# Side chains at the interface of a minibinder and a HigA antidote protein

Target, a HigA family addiction module antidote protein from Lactobacillaceae: MAKIPLPTIGEILQEEFMIPLSISPVALSKETTISLEQIDHILHNKLIINADISQQLGQVFHVSDNYFLKLQKDINNRKW

Starting minibinder, 82 residues: MTEEERKIALELLDYFEKEYDEEEFLRAMEEKGYAEFNYNFLYFTGFALKHYKETGNEIDLKRAFDAFIKFLKEFKELIANQ

A model of the two together, with the target as the first chain:
């Protein structure tokens, strides 16, 4: 089987959360204290999600506070 | 999500998590020539199920169930187009 690259946290955030709910990066920044620049950096894997960011994303997307922290950790630990 | 849907969702997610193996699934897909399944979606579906099972966090149940249902719908569409 050919190697399949792991997704990035930004890809999953966009493809599985933002796009299905029609939430733009601008709308997400308006609903949180996360700046548009920070959101852009998360989507392009230039910023590591911390506990505060994970909590705010969880509130917007109706998942637990540590959901995105654990997702990020899972990706980082997989196929190491 | 209604109470009845939650009960059904919990039963289905528990059953699927016990039986699902990503490597076996990918191997079977390759053997059958189903080349276009979206891996990011498959990965997230597996994470969502595992995370809910490990935490038991009720807020995460709907997300896990929605991912599972979408997975089933996309798999059904893939087979139907053969």

The site combined the target's N-terminal loop, around I4 and P7, with a helical surface where nonpolar I12, F17 and L71 lay beside Y67 and the charged E11, E15, E16, K70, D74 and R78. Binder helix 3 covered this surface, while helix 2 reached target R78 and helix 4 met target H62 to S64.

Every structure and binding outcome described here was computed, not measured. Each trial altered the current lead, initially the starting design, and its replacements were kept only if the variant ranked higher.

## Helix 3 and its flanking helices

Trial 1 combined L26→W and N40→Y, and predicted binding was reduced. Binder W26 reached target I4. Binder Y40 lay against target P7, I12 and E16 and hydrogen-bonded to E16, but gave up asparagine's bonds to E11 and E15. That loss may have outweighed the added packing, although the replacements were not tested separately.

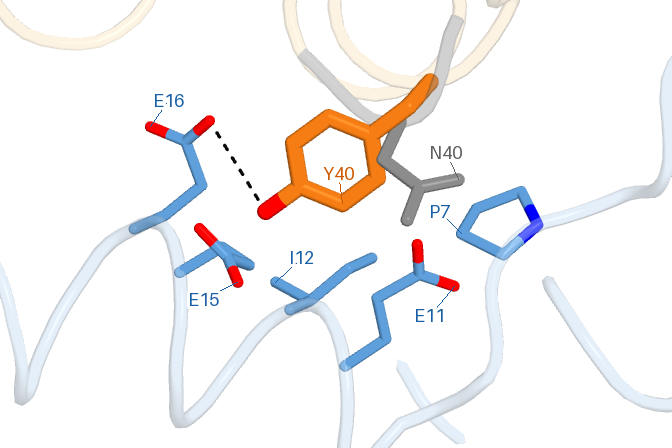
Binder N40→Y with target P7, E11, I12, E15 and E16, showing the old side chain in gray, the new one in orange and target residues in blue. Here and below, any dashes link polar atoms that lie close in one sampled model; the text goes by what most predictions agree on, which may be fewer bonds.

With Y39→L and F44→Y in trial 2, computed binding went down sharply. Binder Y39 had rested on target I4 and P7, and binder F44 on target I12, E16, F17 and Y67. The variant could not be placed reliably, so its contacts offered no explanation.

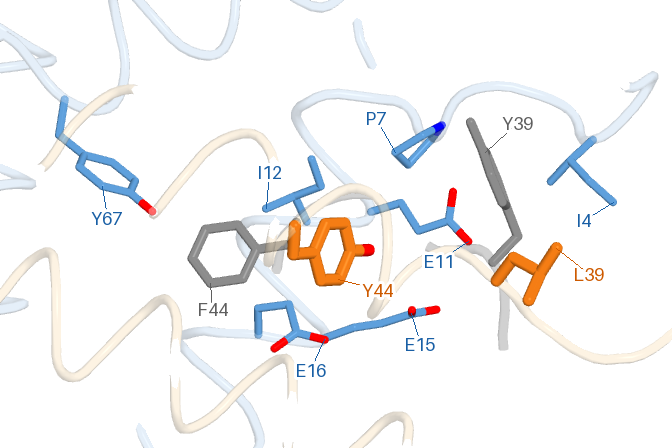
Binder Y39→L and F44→Y with target I4, P7, I12, E16 and Y67.

Trial 3, D60→Q, made the design much less likely to bind, by the model. On binder helix 4, D60 had hydrogen-bonded to both the backbone and side chain of target S64 and touched Y67. Glutamine is longer and uncharged and may have been unable to reproduce that geometry, though no dependable complex emerged to show this.

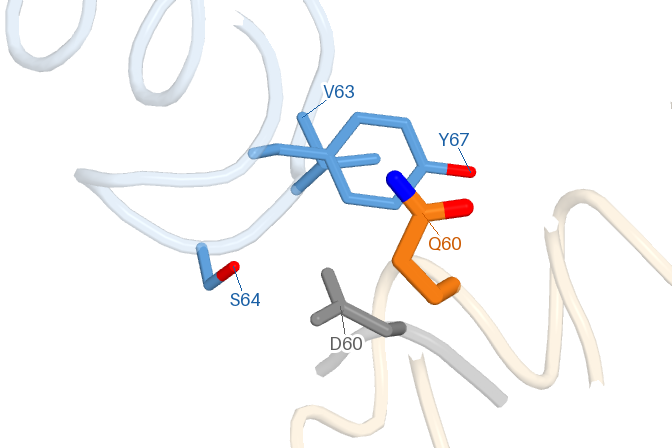
Binder D60→Q, laid onto the earlier design's pose, with target V63, S64 and Y67.

Trial 4 paired E22→P with F44→Y and was inferior by the score. Binder Y44 kept phenylalanine's neighbors and added a hydrogen bond to target Y67, while binder P22 lost the salt bridge to target R78. The missing charge, proline's effect on a helix or a hydroxyl in a largely nonpolar patch could each have contributed.

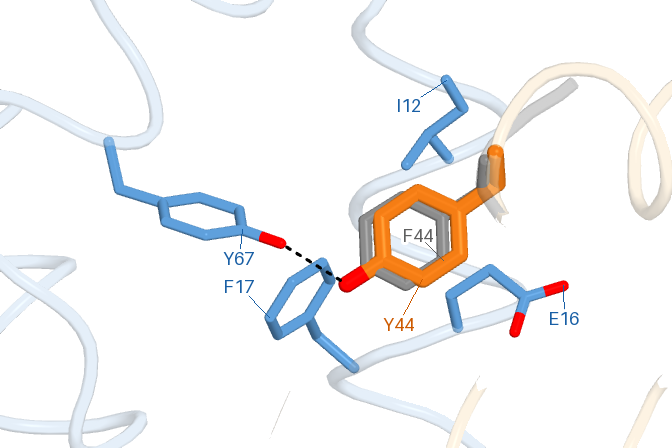
Binder F44→Y among target I12, E16, F17 and Y67.

In trial 5, E22→Q and D60→Y greatly reduced predicted binding. The pair removed the carboxylates that had engaged target R78 and S64, and the binder's position became uncertain. The result was consistent with a need for aspartate at binder position 60, without isolating it.

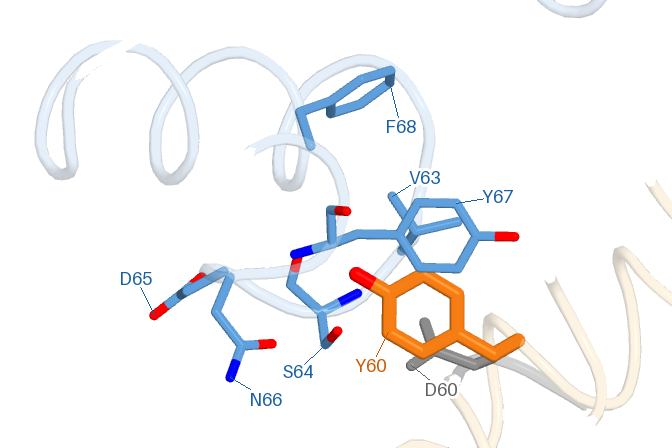
Binder D60→Y, laid onto the earlier design's pose, with target V63 through F68.

## The middle of helix 3

Trial 6 introduced Y43→S, and predicted binding improved. Binder Y43 had packed among target L6, P7, I12, I75 and R78 and hydrogen-bonded to D74. The small serine kept P7 and bonded to R78 through its hydroxyl and backbone. The binder also shifted: its L26 met target W80 and its R63 bonded to the backbone of target F61, while its K50 lost the salt bridge to target D74. The gain may therefore have reflected the whole rearrangement. This variant became the current lead.

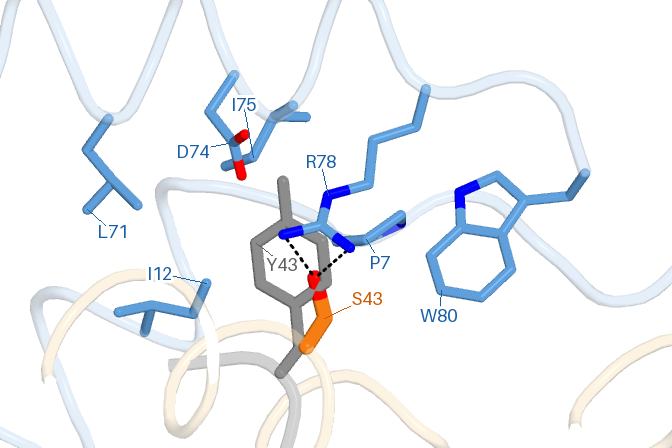
Binder Y43→S with target P7, I12, D74, I75, R78 and W80.

After L26→V and N40→E in trial 7, computed binding fell steeply. In the current lead, binder L26 touched target I4 and W80, and binder N40 hydrogen-bonded to target T8 and E11. No trustworthy arrangement was found for the variant. Valine may have been too short, or glutamate may have been repelled by target E11.

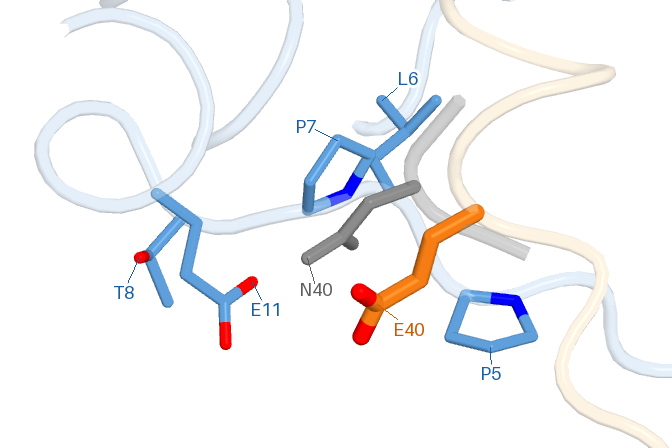
Binder N40→E beside target P5, L6, P7, T8 and E11.

Trial 8, F47→M, was far inferior by the score. The binder's ring had sat against target Y67, K70, L71 and D74. Methionine instead met target L6 and W80 in a shifted complex, where binder N40 lost its bond to target E11. The broad, rigid ring probably helped hold helix 3 in register.

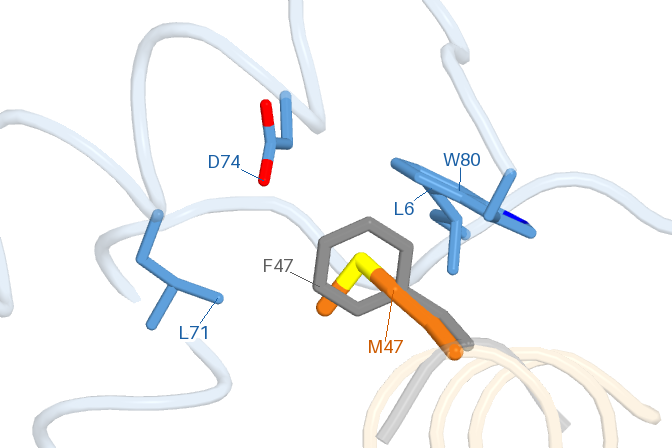
Binder F47→M, with the old binder laid onto the new pose, near target L6, L71, D74 and W80.

Trial 9 tested N40→M alone, and predicted binding was strongly reduced. Methionine lay against target P7, I12 and E15 but could not replace the amide's hydrogen bonds to T8 and E11. Binder L26 also left target W80. Nonpolar contact was apparently a poor substitute for hydrogen bonding here.

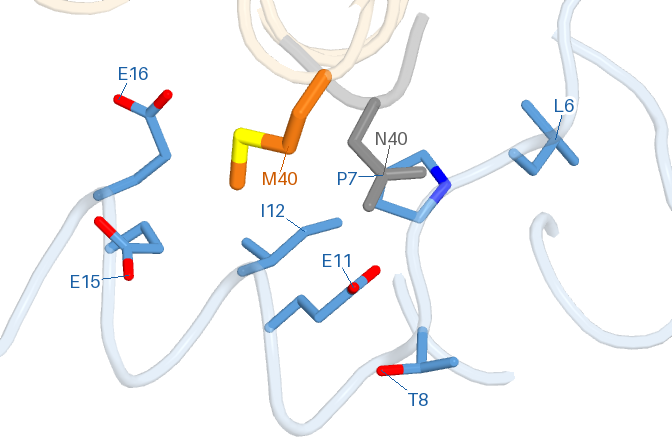
Binder N40→M with target P7, T8, E11, I12 and E15.

F47→L and E54→D, in trial 10, left the design far less likely to bind, by the model. Binder E54 had only grazed target K70, whereas binder F47 had been well seated. The complex was too uncertain to interpret, but trial 8 made loss of the ring the likelier cause.

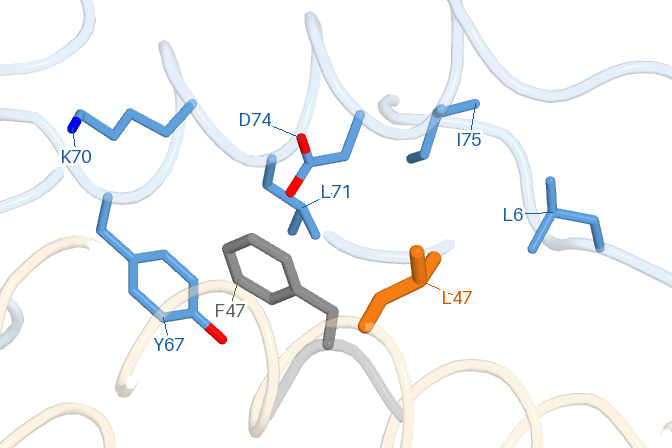
Binder F47→L with target Y67, K70, L71 and D74.

Trial 11 brought together N38→Y and F44→M, and computed binding dropped a long way. The binder's loop residue N38 had hydrogen-bonded to target E11, and its F44 had covered target I12, E16, F17 and L71. Either the amide or the ring could have been missed, and no reliable structure was available to distinguish them.

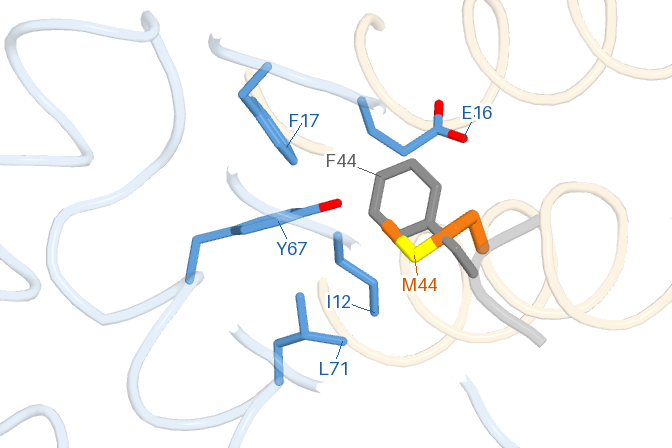
Binder F44→M among target I12, E16, F17, Y67 and L71.

In trial 12, N40→H with E54→W greatly reduced predicted binding. Histidine can form hydrogen bonds, but its ring may not have fitted asparagine's place by target T8 and E11. Tryptophan meanwhile removed a negative charge near target K70. With the binder's placement unresolved, both explanations remained tentative.

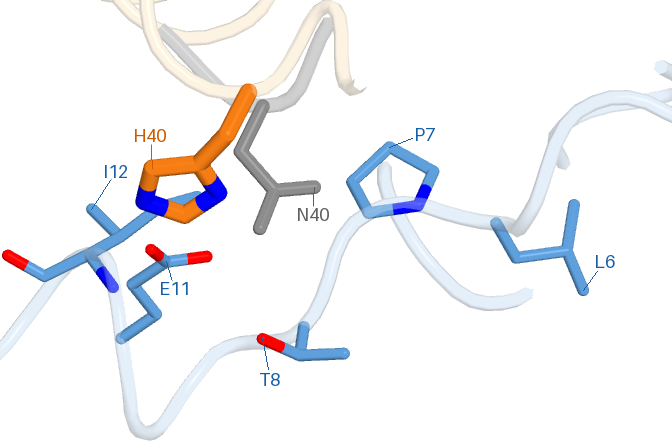
Binder N40→H, laid onto the earlier design's pose, with target P7, T8, E11 and I12.

## Helix 3 and the target's charged residues

Trial 13 applied F41→H and H51→E to the S43 design, and computed binding went up. Binder F41 had lain against the acidic target residues E11, E15 and E16, whereas histidine hydrogen-bonded to E16. Binder E51 kept the contact with target Y67 and added a salt bridge to target K70. Elsewhere, binder E30 gained a bond to the backbone of target I4. Both replacements plausibly suited their charged surroundings, though neither could be credited alone. Both passed into the current lead.

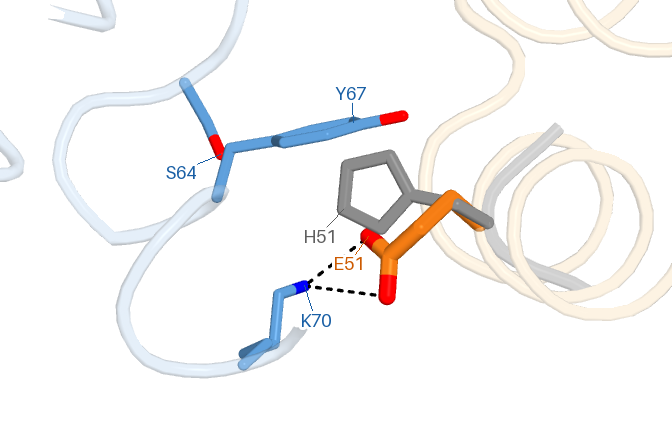
Binder H51→E with target S64, Y67 and K70.

Trial 14, S43→Y with I69→M, was superior by the score and became the current lead. The restored tyrosine gave up serine's bonds to target R78 but packed among P7, I12, L71, D74, I75 and R78 and hydrogen-bonded to D74. Binder F44 regained target Y67, and binder N57 bonded to the backbone of target H62. Binder residue 69 made no lasting target contact before or after.

The contrast with trial 6 suggested that the value of tyrosine depended on the rest of the binder, which now carried H41 and E51. An indirect contribution from M69 was also possible.

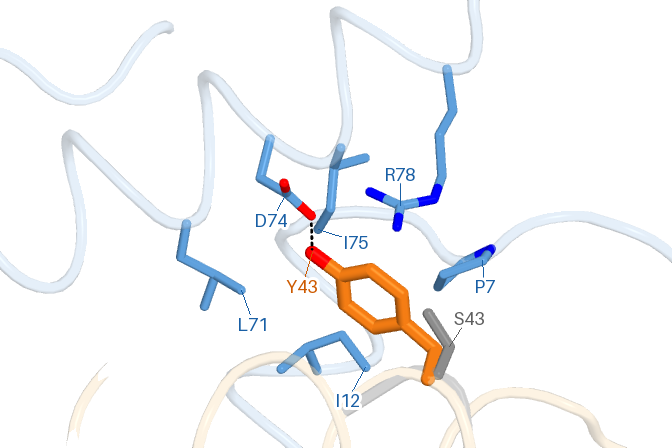
Binder S43→Y among target P7, I12, L71, D74, I75 and R78.

When trial 15 made the replacement Y43→H, predicted binding was reduced. Histidine hydrogen-bonded to target D74 and R78 but no longer reached I12, L71 or I75. New contacts from binder E23 and E30 to target W80 apparently did not compensate. In this background, the larger ring's packing seemed to matter more.

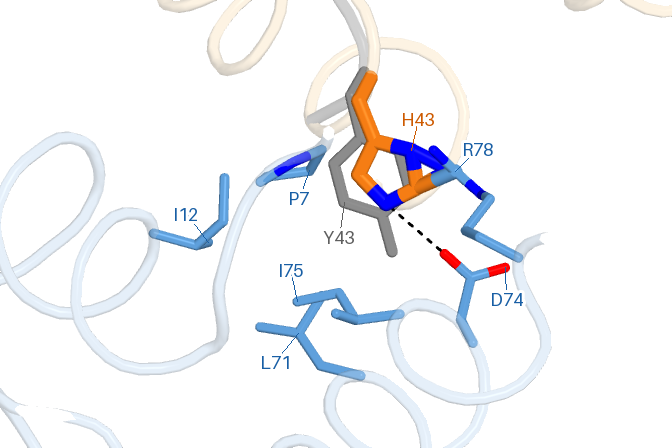
Binder Y43→H with target P7, I12, L71, D74, I75 and R78.

## The flanks and the patch around target L71

With I59→W in trial 16, predicted binding was essentially unchanged. Both side chains rested on target H62, so the larger one found no new partner. Added contacts from binder E30 to target M1 and binder R63 to target F61 brought no clear benefit, and the current lead kept I59.

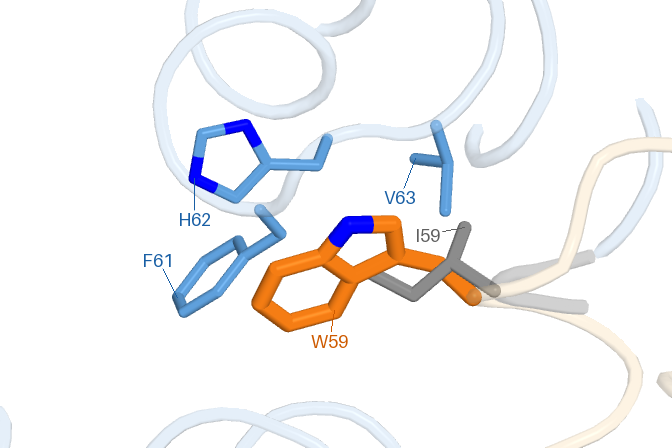
Binder I59→W beside target F61, H62 and V63.

Trial 17 combined F47→I and K70→V in the binder, making it less likely to bind, by the model. Binder I47 retained target L71 but lost target Y67, K70 and D74. The binder's own K70 had only brushed target E15 and P20, and valine made no persistent contact. Lost aromatic packing was the more plausible cause, in line with the other replacements of F47.

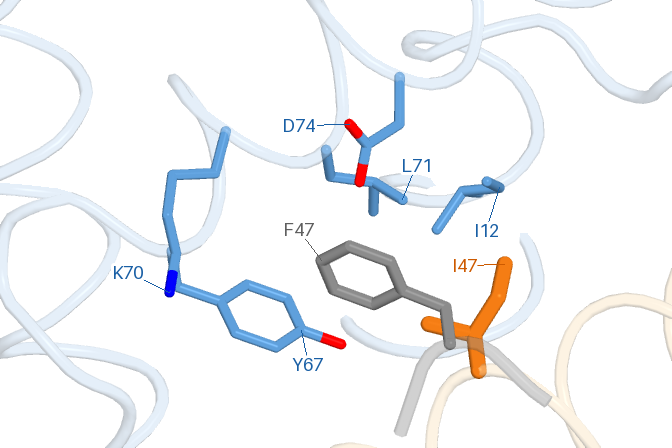
Binder F47→I with target I12, Y67, K70, L71 and D74.

Trial 18, E22→D, left computed binding about level. The shorter acid preserved the salt bridge to target R78 and traded packing against R78 for W80, suggesting that length mattered little while the charge remained. The current lead kept E22.

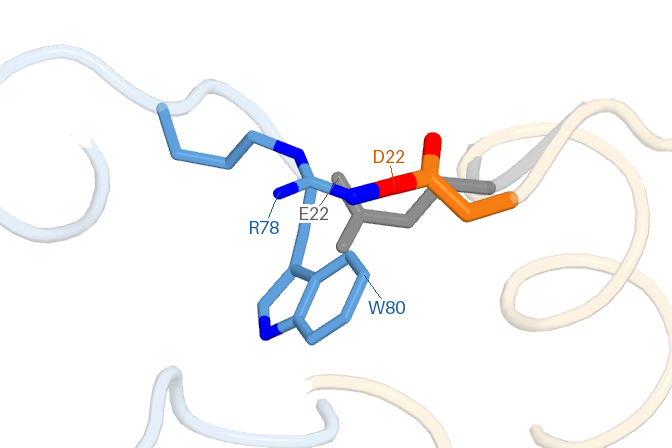
Binder E22→D with target R78 and W80.

## The whole interface

The best design came from trial 14 and differed from the start by F41→H, H51→E and I69→M. Its predicted binding was greatly improved over the start, and its interface was modelled with confidence.

Final sequence: MTEEERKIALELLDYFEKEYDEEEFLRAMEEKGYAEFNYNHLYFTGFALKEYKETGNEIDLKRAFDAFMKFLKEFKELIANQ

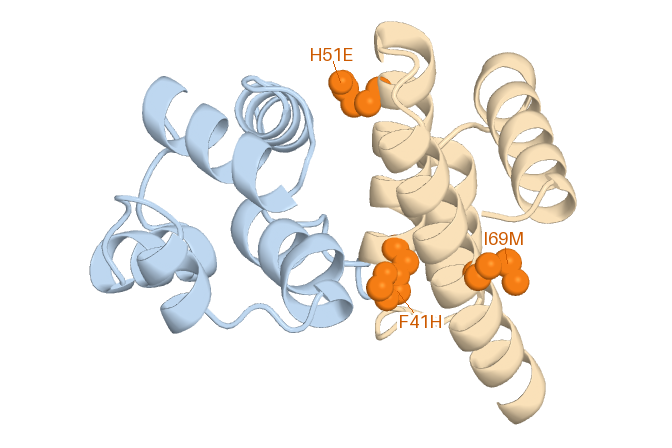
The final complex, with the target in pale blue, the binder in pale orange and side chains that differ from the start as orange spheres.

The predictions favored an aromatic face on binder helix 3: F47 against target Y67, K70, L71 and D74, F44 over target I12 and F17, and Y43 spanning target P7 to the helix bearing D74. Support was clearest for F47. F44 was changed only alongside other residues, and the preference at position 43 varied with context.

Around that face, they favored well-matched polar groups: binder N40 by target E11, an acid at binder position 22 for target R78, and, as a pair, binder H41 and E51 facing target E16 and K70. Binder D60, which bonded to target S64 at the start, also appeared worth keeping. They disfavored aliphatic side chains at binder position 47 and larger replacements for N40 or D60, and gave no reward for extra bulk at position 59.